# Substitutions in a minibinder against an archaeal IclR-type domain

The target was an archaeal protein containing an IclR-type helix-turn-helix domain, a fold commonly used to bind DNA. The site spanned its N-terminal segment, a nearby region of helices and loops, and a helix near its C-terminus. The binder was a helical protein of 77 residues. None of these designs was made or assayed; all structures and binding effects were computed.

Target sequence: MKETTIFREALGDSPIIRVLDFLIESRGLDYSLSDIAENSSIGWTTLHRIWDKLLKFEMVVFTREIGRAKLFKLNEKNYTIKELIKVYDNLLYQETEKHFSKESKIPA

Starting binder sequence: SEELFRRYIEEAMKMSEKDAKKYIKKVYKAVKKAGGQADVNALMRFALKEFKKSTDPKLSRRLIILFNSFLFYIKND

This is the structural model for those sequences.
């Protein structure tokens, strides 16, 4: 069975959700497009098709160039992204706490 | 113990994200074998406490990896 995440289970397993899952997980750090595709488990061509949309909606920002590689990160200043991060963290928190609520509630 | 749990997280912090994912899978199996679901849950509680107070993005990422992996493995056990 293919490994998944709480974020993908809740919102669907599409290429754009995979990319956001990785970028939110790695908030504060920048990566090349090559690294983003690899860590999101999507194809290079698929990433390029969605990247223009992520830039258009300001969900990602260019940070710096190292050699010929352009690096990007999650745009944490974007109001929509701030709310999406809250959703991401709350999903993790809720699922973890739900699991603990199922933990032994039955006396001997 | 919390000392052992802290060591697991500190080791994961020394690795790349890819290697940390593999390491955390090994941690799950070792903790489950040694102390069952109770010890797995204890580690997750420790990690959640650390996540809530974390200001270090690298630490936060390793803890997110732990939550996703452990909840997935618990679900598929």

## Helix 4 and its neighbours

The first candidate carried F67R, in binder helix 4, where F67 had only grazed target L92 and T96. Predicted binding was reduced relative to the starting design. The complex could not be modelled reliably, but a charge was plausibly a poor match for this largely nonpolar patch.

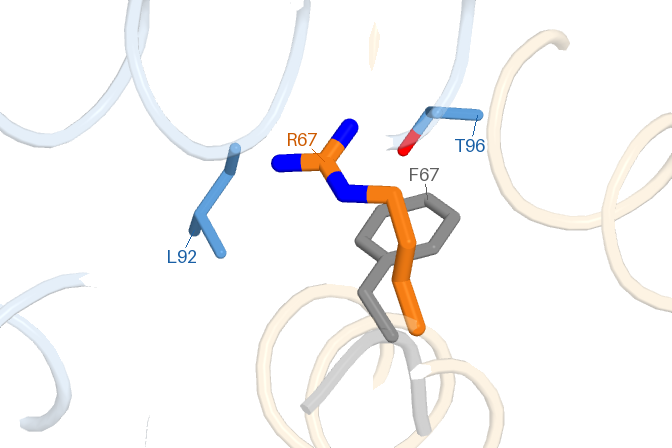
Binder F67R beside target L92 and T96, with the old side chain gray, the new one orange and target residues blue. Only one of the repeated predictions is pictured each time, with dashes for its possible hydrogen bonds; only those that persist from model to model count as bonds in the text.

I64Y replaced an isoleucine one turn away that lay against target E25, Y88 and L92. This candidate underperformed the starting design in silico. Its placement was uncertain; a rigid aromatic ring may have been hard to fit among those residues.

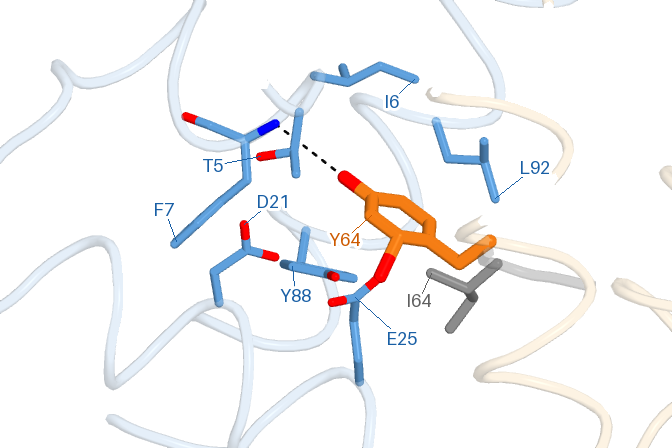
Binder I64Y among target E25, Y88 and L92.

Next came R45I+S69K+Y73N. R45, in binder helix 3, had rested on target F100 and formed a salt bridge with E103, while binder S69 and Y73 lightly brushed target E3. The combination was expected to reduce affinity. No dependable pose emerged, and although isoleucine could not have kept the salt bridge, its effect was not separable from the others.

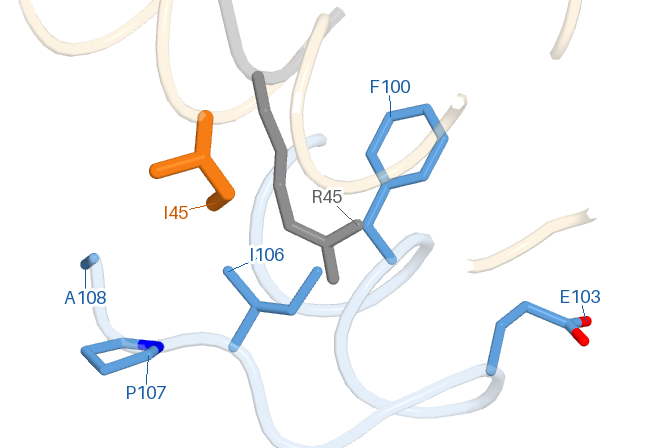
Binder R45I near target F100 and E103.

E17Y+R61Q+I64R was also built on the starting design. E17, in binder helix 2, had hydrogen-bonded to target Y31, binder R61 had met target E25 and S26, and binder I64 had contacted target E25, Y88 and L92. Predicted binding was reduced. Without a reliable complex, contacts offered no explanation.

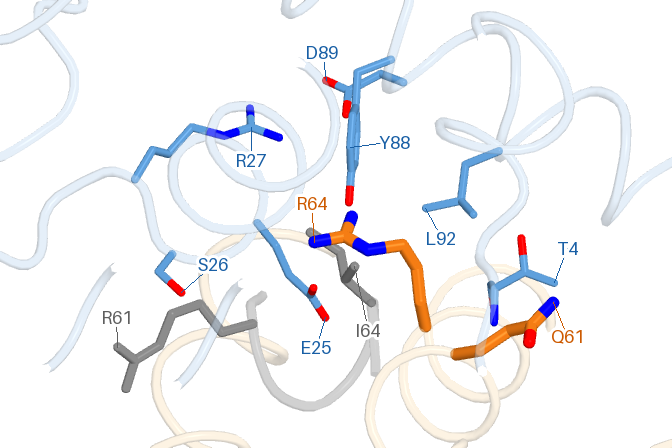
Binder I64R and R61Q near target E25, S26, R27 and Y88.

The following candidate carried I64R alone, changing the same isoleucine beside target E25, Y88 and L92. It outperformed the starting design in silico by a wide margin and became the best design so far. R64 kept those contacts, hydrogen-bonded to the backbone of target E25 and lay against target R27 despite their like charges. Elsewhere, binder K25 gained a salt bridge with target E3, binder R61 a hydrogen bond to the target R27 backbone, and binder I65 a contact with target E25. Arginine's flexible stem probably preserved the packing while its tip added a polar anchor. The preceding result thus appeared to stem from adding E17Y+R61Q in that setting.

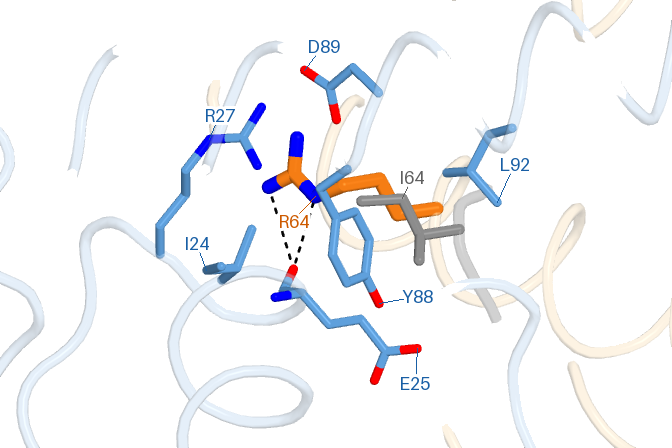
Binder I64R with target E25, R27, Y88 and L92.

## Helices 2 and 3

With I64R carried forward, the next candidate added E17Y+R45L+F67Y. In the updated complex, the three old residues touched target L29, F100 and T96, respectively. Predicted binding was greatly reduced. Binder Y17 met target F22 and N39 and hydrogen-bonded to E25, binder L45 stayed on target F100, and binder Y67 hydrogen-bonded to target T96. However, the binder shifted, gaining contacts with target G28, L29 and E38 while helix 3 lost contacts with target Y93, E97 and H99. The new hydrogen bonds apparently did not compensate, though no single substitution could be blamed.

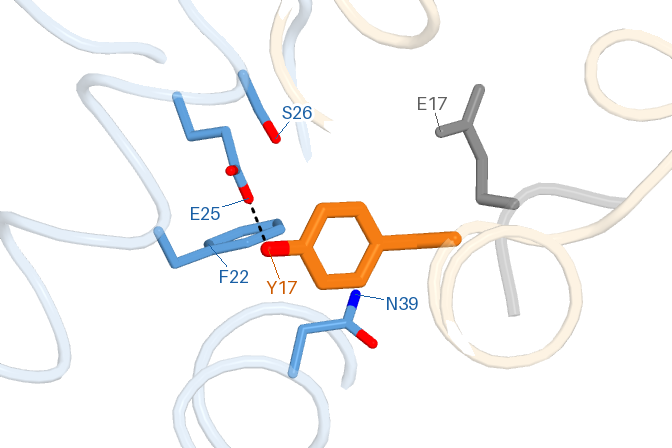
Binder E17Y near target F22, E25 and N39, with the old binder laid onto the new pose.

K25R exchanged the helix 2 lysine that formed a salt bridge with target E3. The change was expected to reduce affinity. R25 kept the bridge and also leaned against that glutamate, so the contacts did not account for the loss.

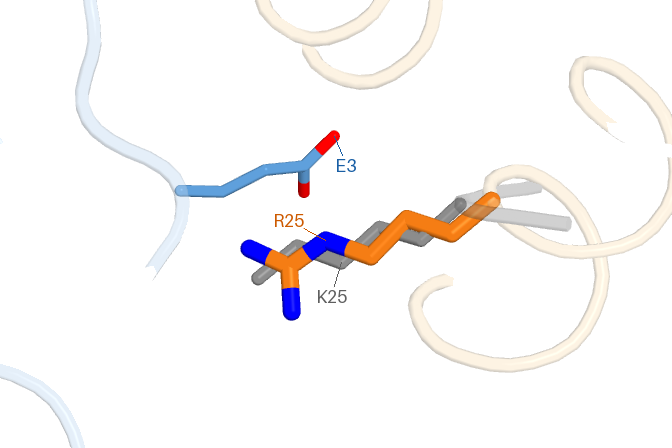
Binder K25R beside target E3.

In helix 3, K52M replaced a lysine that lay along target Y93 and paired with E97. The candidate heavily underperformed the best design so far in silico. M52 found no lasting partner, and binder K21 and K25 lost their salt bridges to target E25 and E3, although helix 4 gained contacts with target L29 and E25. The lysine's charge probably helped hold the binder's orientation, which a neutral chain of similar size could not do.

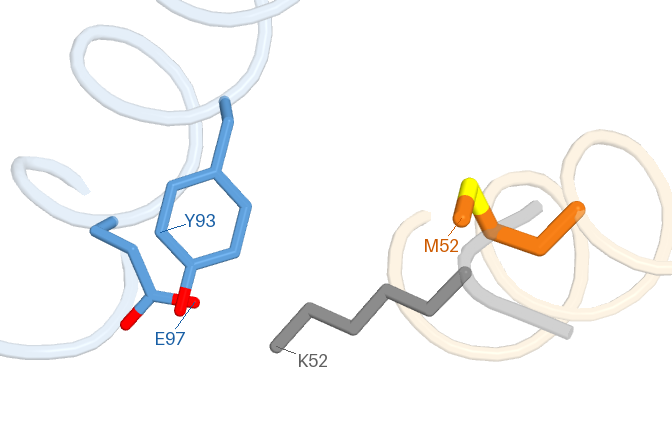
Binder K52M next to target Y93 and E97.

## The middle of the interface and the adjoining loop

N68L changed a helix 4 asparagine that touched target T5 and hydrogen-bonded to E25 and Y88. Predicted binding fell sharply, and the binder could no longer be placed with confidence. Leucine is close to asparagine in size but has no polar group, so it probably left those target partners unsatisfied.

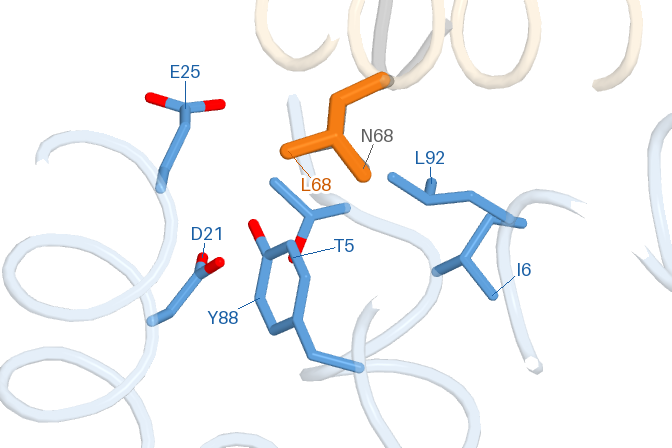
Binder N68L near target T5, E25 and Y88, with the variant laid onto the earlier design's pose.

R45L+L48H+N76F altered residues that rested on target F100, Y93 and M1, respectively. Together they were expected to reduce affinity greatly. No trustworthy complex was obtained. A polar histidine may have suited target Y93 less well than leucine did, but that substitution was not tried alone.

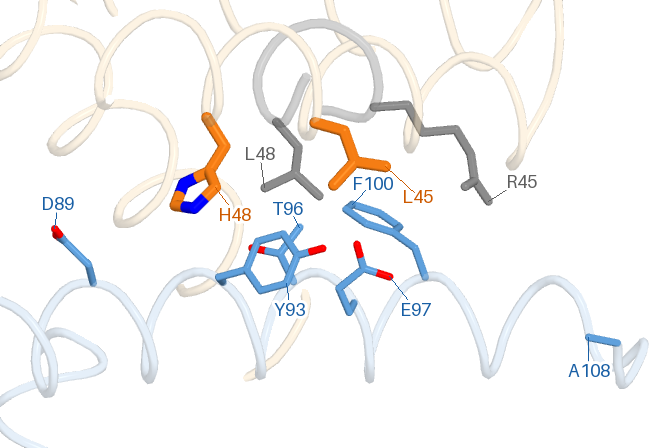
Binder L48H and R45L facing target Y93, T96, E97 and F100.

In R45I+R64K+I65K, the old R45 contacted target F100, R64 held the target E25 backbone amid R27, Y88 and L92, and binder I65 touched target E25. The candidate fell far behind in silico. Its pose was unresolved; loss of the arginine anchor was one plausible cause among three simultaneous changes.

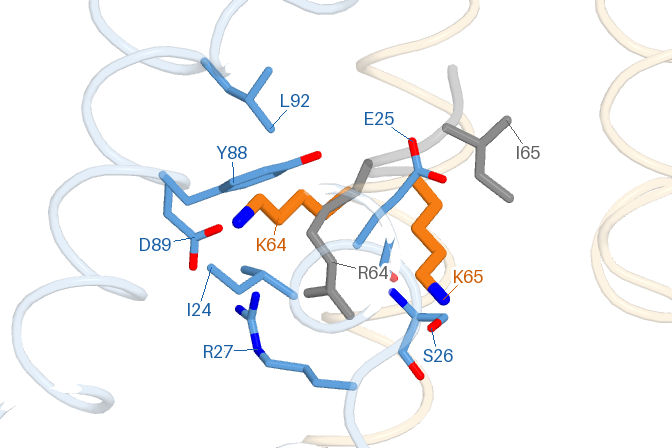
Binder R64K and I65K near target E25, R27 and Y88, with the variant laid onto the earlier design's pose.

F51L+R61Q+R62V spanned helices 3 and 4. F51 had lain against target Y93. R61 had touched target S26 and L29 and hydrogen-bonded to the R27 backbone, whereas binder R62 had no consistent partner. Predicted binding was improved, and all three substitutions joined I64R in the best design so far. Q61 stayed against target S26 and L29 and hydrogen-bonded to S26 and Y31. Binder L51 only skimmed target L92 and Y93, and binder V62 remained unengaged. Helix 2 traded partners, gaining contact with target F22 and a salt bridge to E38 while losing L29 and a bridge to E25. Neutral glutamine may have suited the loop bearing target R27, but the gain belonged to the set.

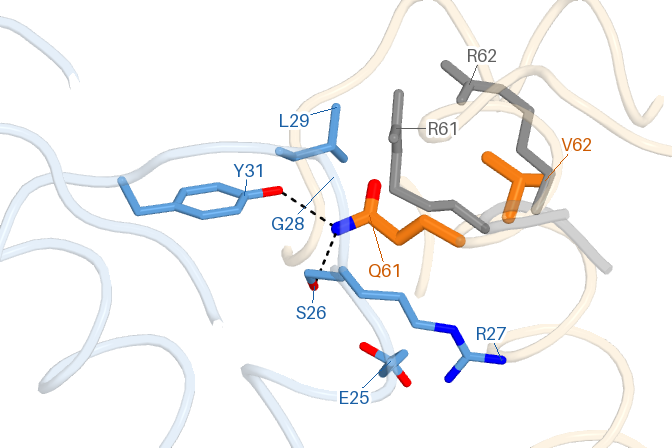
Binder R61Q and R62V by target S26, R27, L29 and Y31.

## Along helix 4

L71A+F72H+I74L changed three nonpolar residues near the binder's C-terminus. L71 had contacted target E95 and H99, F72 had covered target M1, E3 and T4, and I74 had met target H99. This candidate underperformed in silico. A71 touched target I6 and L74 retained target H99, but H72 kept only target E3, and binder F67 lost target T96. Smaller side chains at binder positions 71 and 72 probably covered the surface less fully, though neither was examined alone.

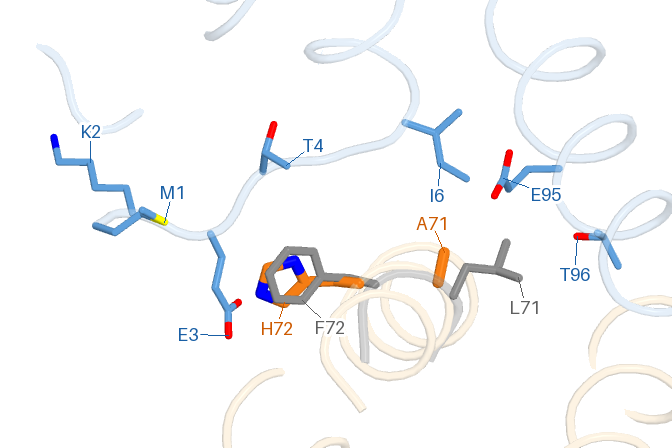
Binder F72H and L71A near target M1, E3, T4, I6 and E95.

N76M replaced an asparagine at the fringe, in faint contact with target M1. Predicted binding was essentially unchanged, and the substitution was not kept. M76 settled against target M1, while binder F72 lost target T4 and binder N41 lost target H99. Gains and losses may have cancelled.

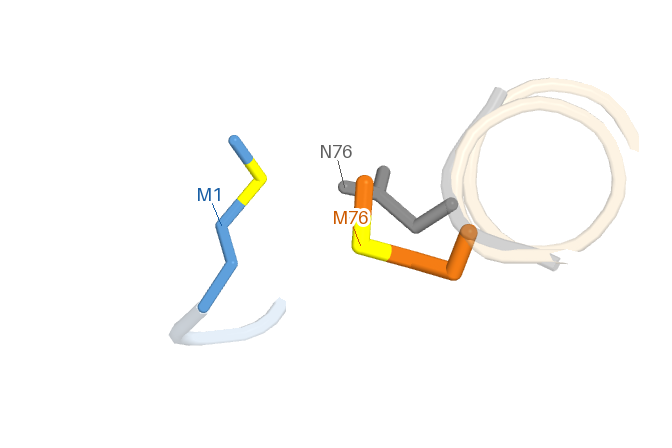
Binder N76M beside target M1.

R64K changed only the arginine that lay against target E25 and R27 and bonded to the E25 backbone. A large reduction in affinity was predicted. K64 still touched target E25 and remained near the positive charge of R27, but the hydrogen bond and the packing against R27 were gone. Arginine's reach and flat, hydrogen-bonding tip therefore seemed to matter more than charge alone.

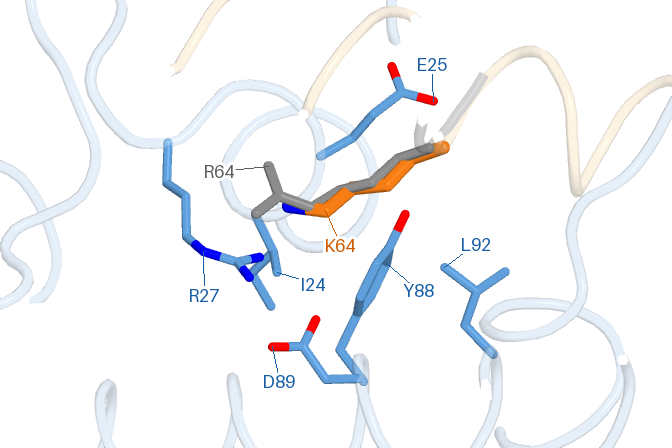
Binder R64K with target E25, R27, Y88 and L92.

## The edges of the site

K18A+Q37Y+N76D touched three helices. K18 had formed a salt bridge with target E38, while Q37 and N76 made glancing contact with target H99 and M1, respectively. Predicted binding was reduced. A18 scarcely reached target N39, and neither Y37 nor D76 of the binder held a contact. Packing around target H99 also rearranged. Losing the salt bridge was a likely contributor, although it was not isolated.

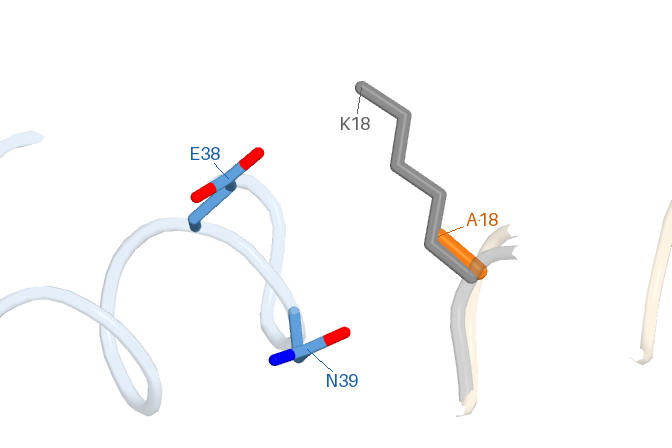
Binder K18A near target E38 and N39.

F72Y added a hydroxyl to the ring lying over target M1, E3 and T4. The candidate performed about as well as the best design so far in silico and was not carried forward. Y72 kept target E3 and T4 but not M1, and binder N41 and R45 lost a contact with target H99 and a salt bridge with E103, respectively. The hydroxyl apparently found no useful partner.

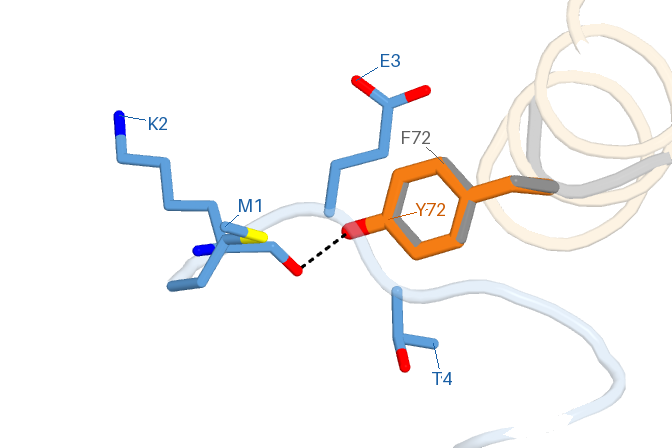
Binder F72Y against target M1, K2, E3 and T4.

E17Y was then made alone, replacing a glutamate that now touched target F22 and N39 and sat near the equally negative target E25. The substitution was expected to enhance affinity and was kept. Y17 retained both contacts, lay against target E25 and hydrogen-bonded to it, while binder K58 gained contact with target L29. Tyrosine probably turned a charge repulsion into a favorable pairing. Both earlier combinations containing E17Y had underperformed in silico, suggesting that its benefit depended on the surrounding sequence or had been outweighed there.

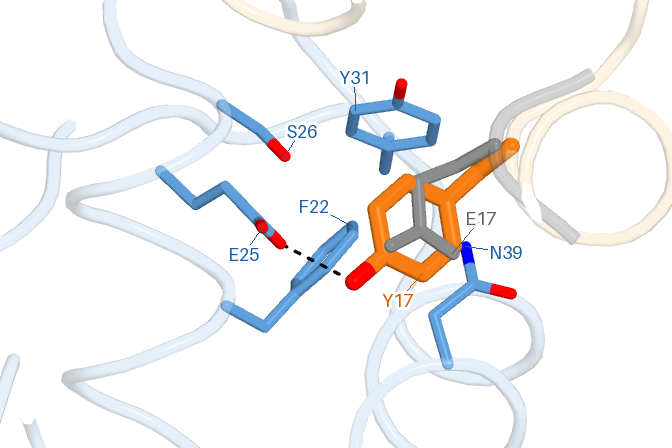
Binder E17Y among target F22, E25, Y31 and N39.

## The whole interface

The best design overall carried E17Y+F51L+R61Q+R62V+I64R. It far outperformed the starting design in silico, and its interface was modelled with confidence.

Final binder sequence: SEELFRRYIEEAMKMSYKDAKKYIKKVYKAVKKAGGQADVNALMRFALKELKKSTDPKLSQVLRILFNSFLFYIKND

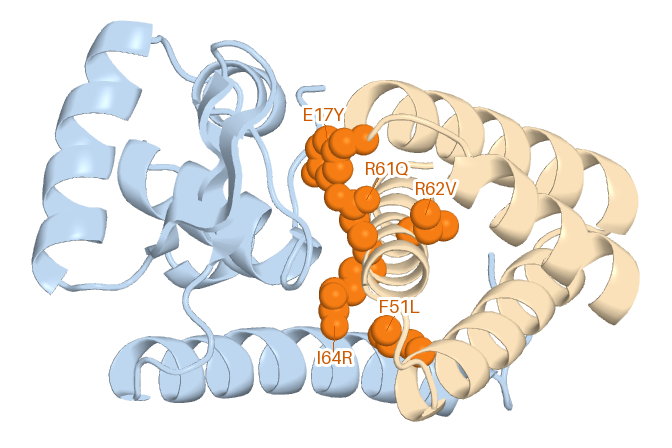
The final complex, with the target pale blue, the binder pale orange and side chains that differ from the start as orange spheres.

The predictions favored hydrogen-bond donors around target E25: binder R64 for its backbone, binder Y17 for the glutamate and nearby F22, and, as part of a set, binder Q61 for target S26 and Y31. They also favored a small polar residue at binder position 68, where asparagine finally bonded to target Y88 and the I6 backbone.

Along the target's C-terminal helix, the preferred design presented nonpolar M44, L48, F67, L71 and I74, while an aromatic ring at binder position 72 covered the target's N-terminus. Binder K18, R45 and K75 paired with target E38, E103 and E9, though none of the three was varied alone.

The predictions argued against lysine or tyrosine at binder position 64, arginine at 67 and leucine at 68, and more tentatively against shrinking 71 and 72. They also favored keeping lysine over arginine at 25 and over methionine at 52, so even similar-looking side chains were not safe replacements.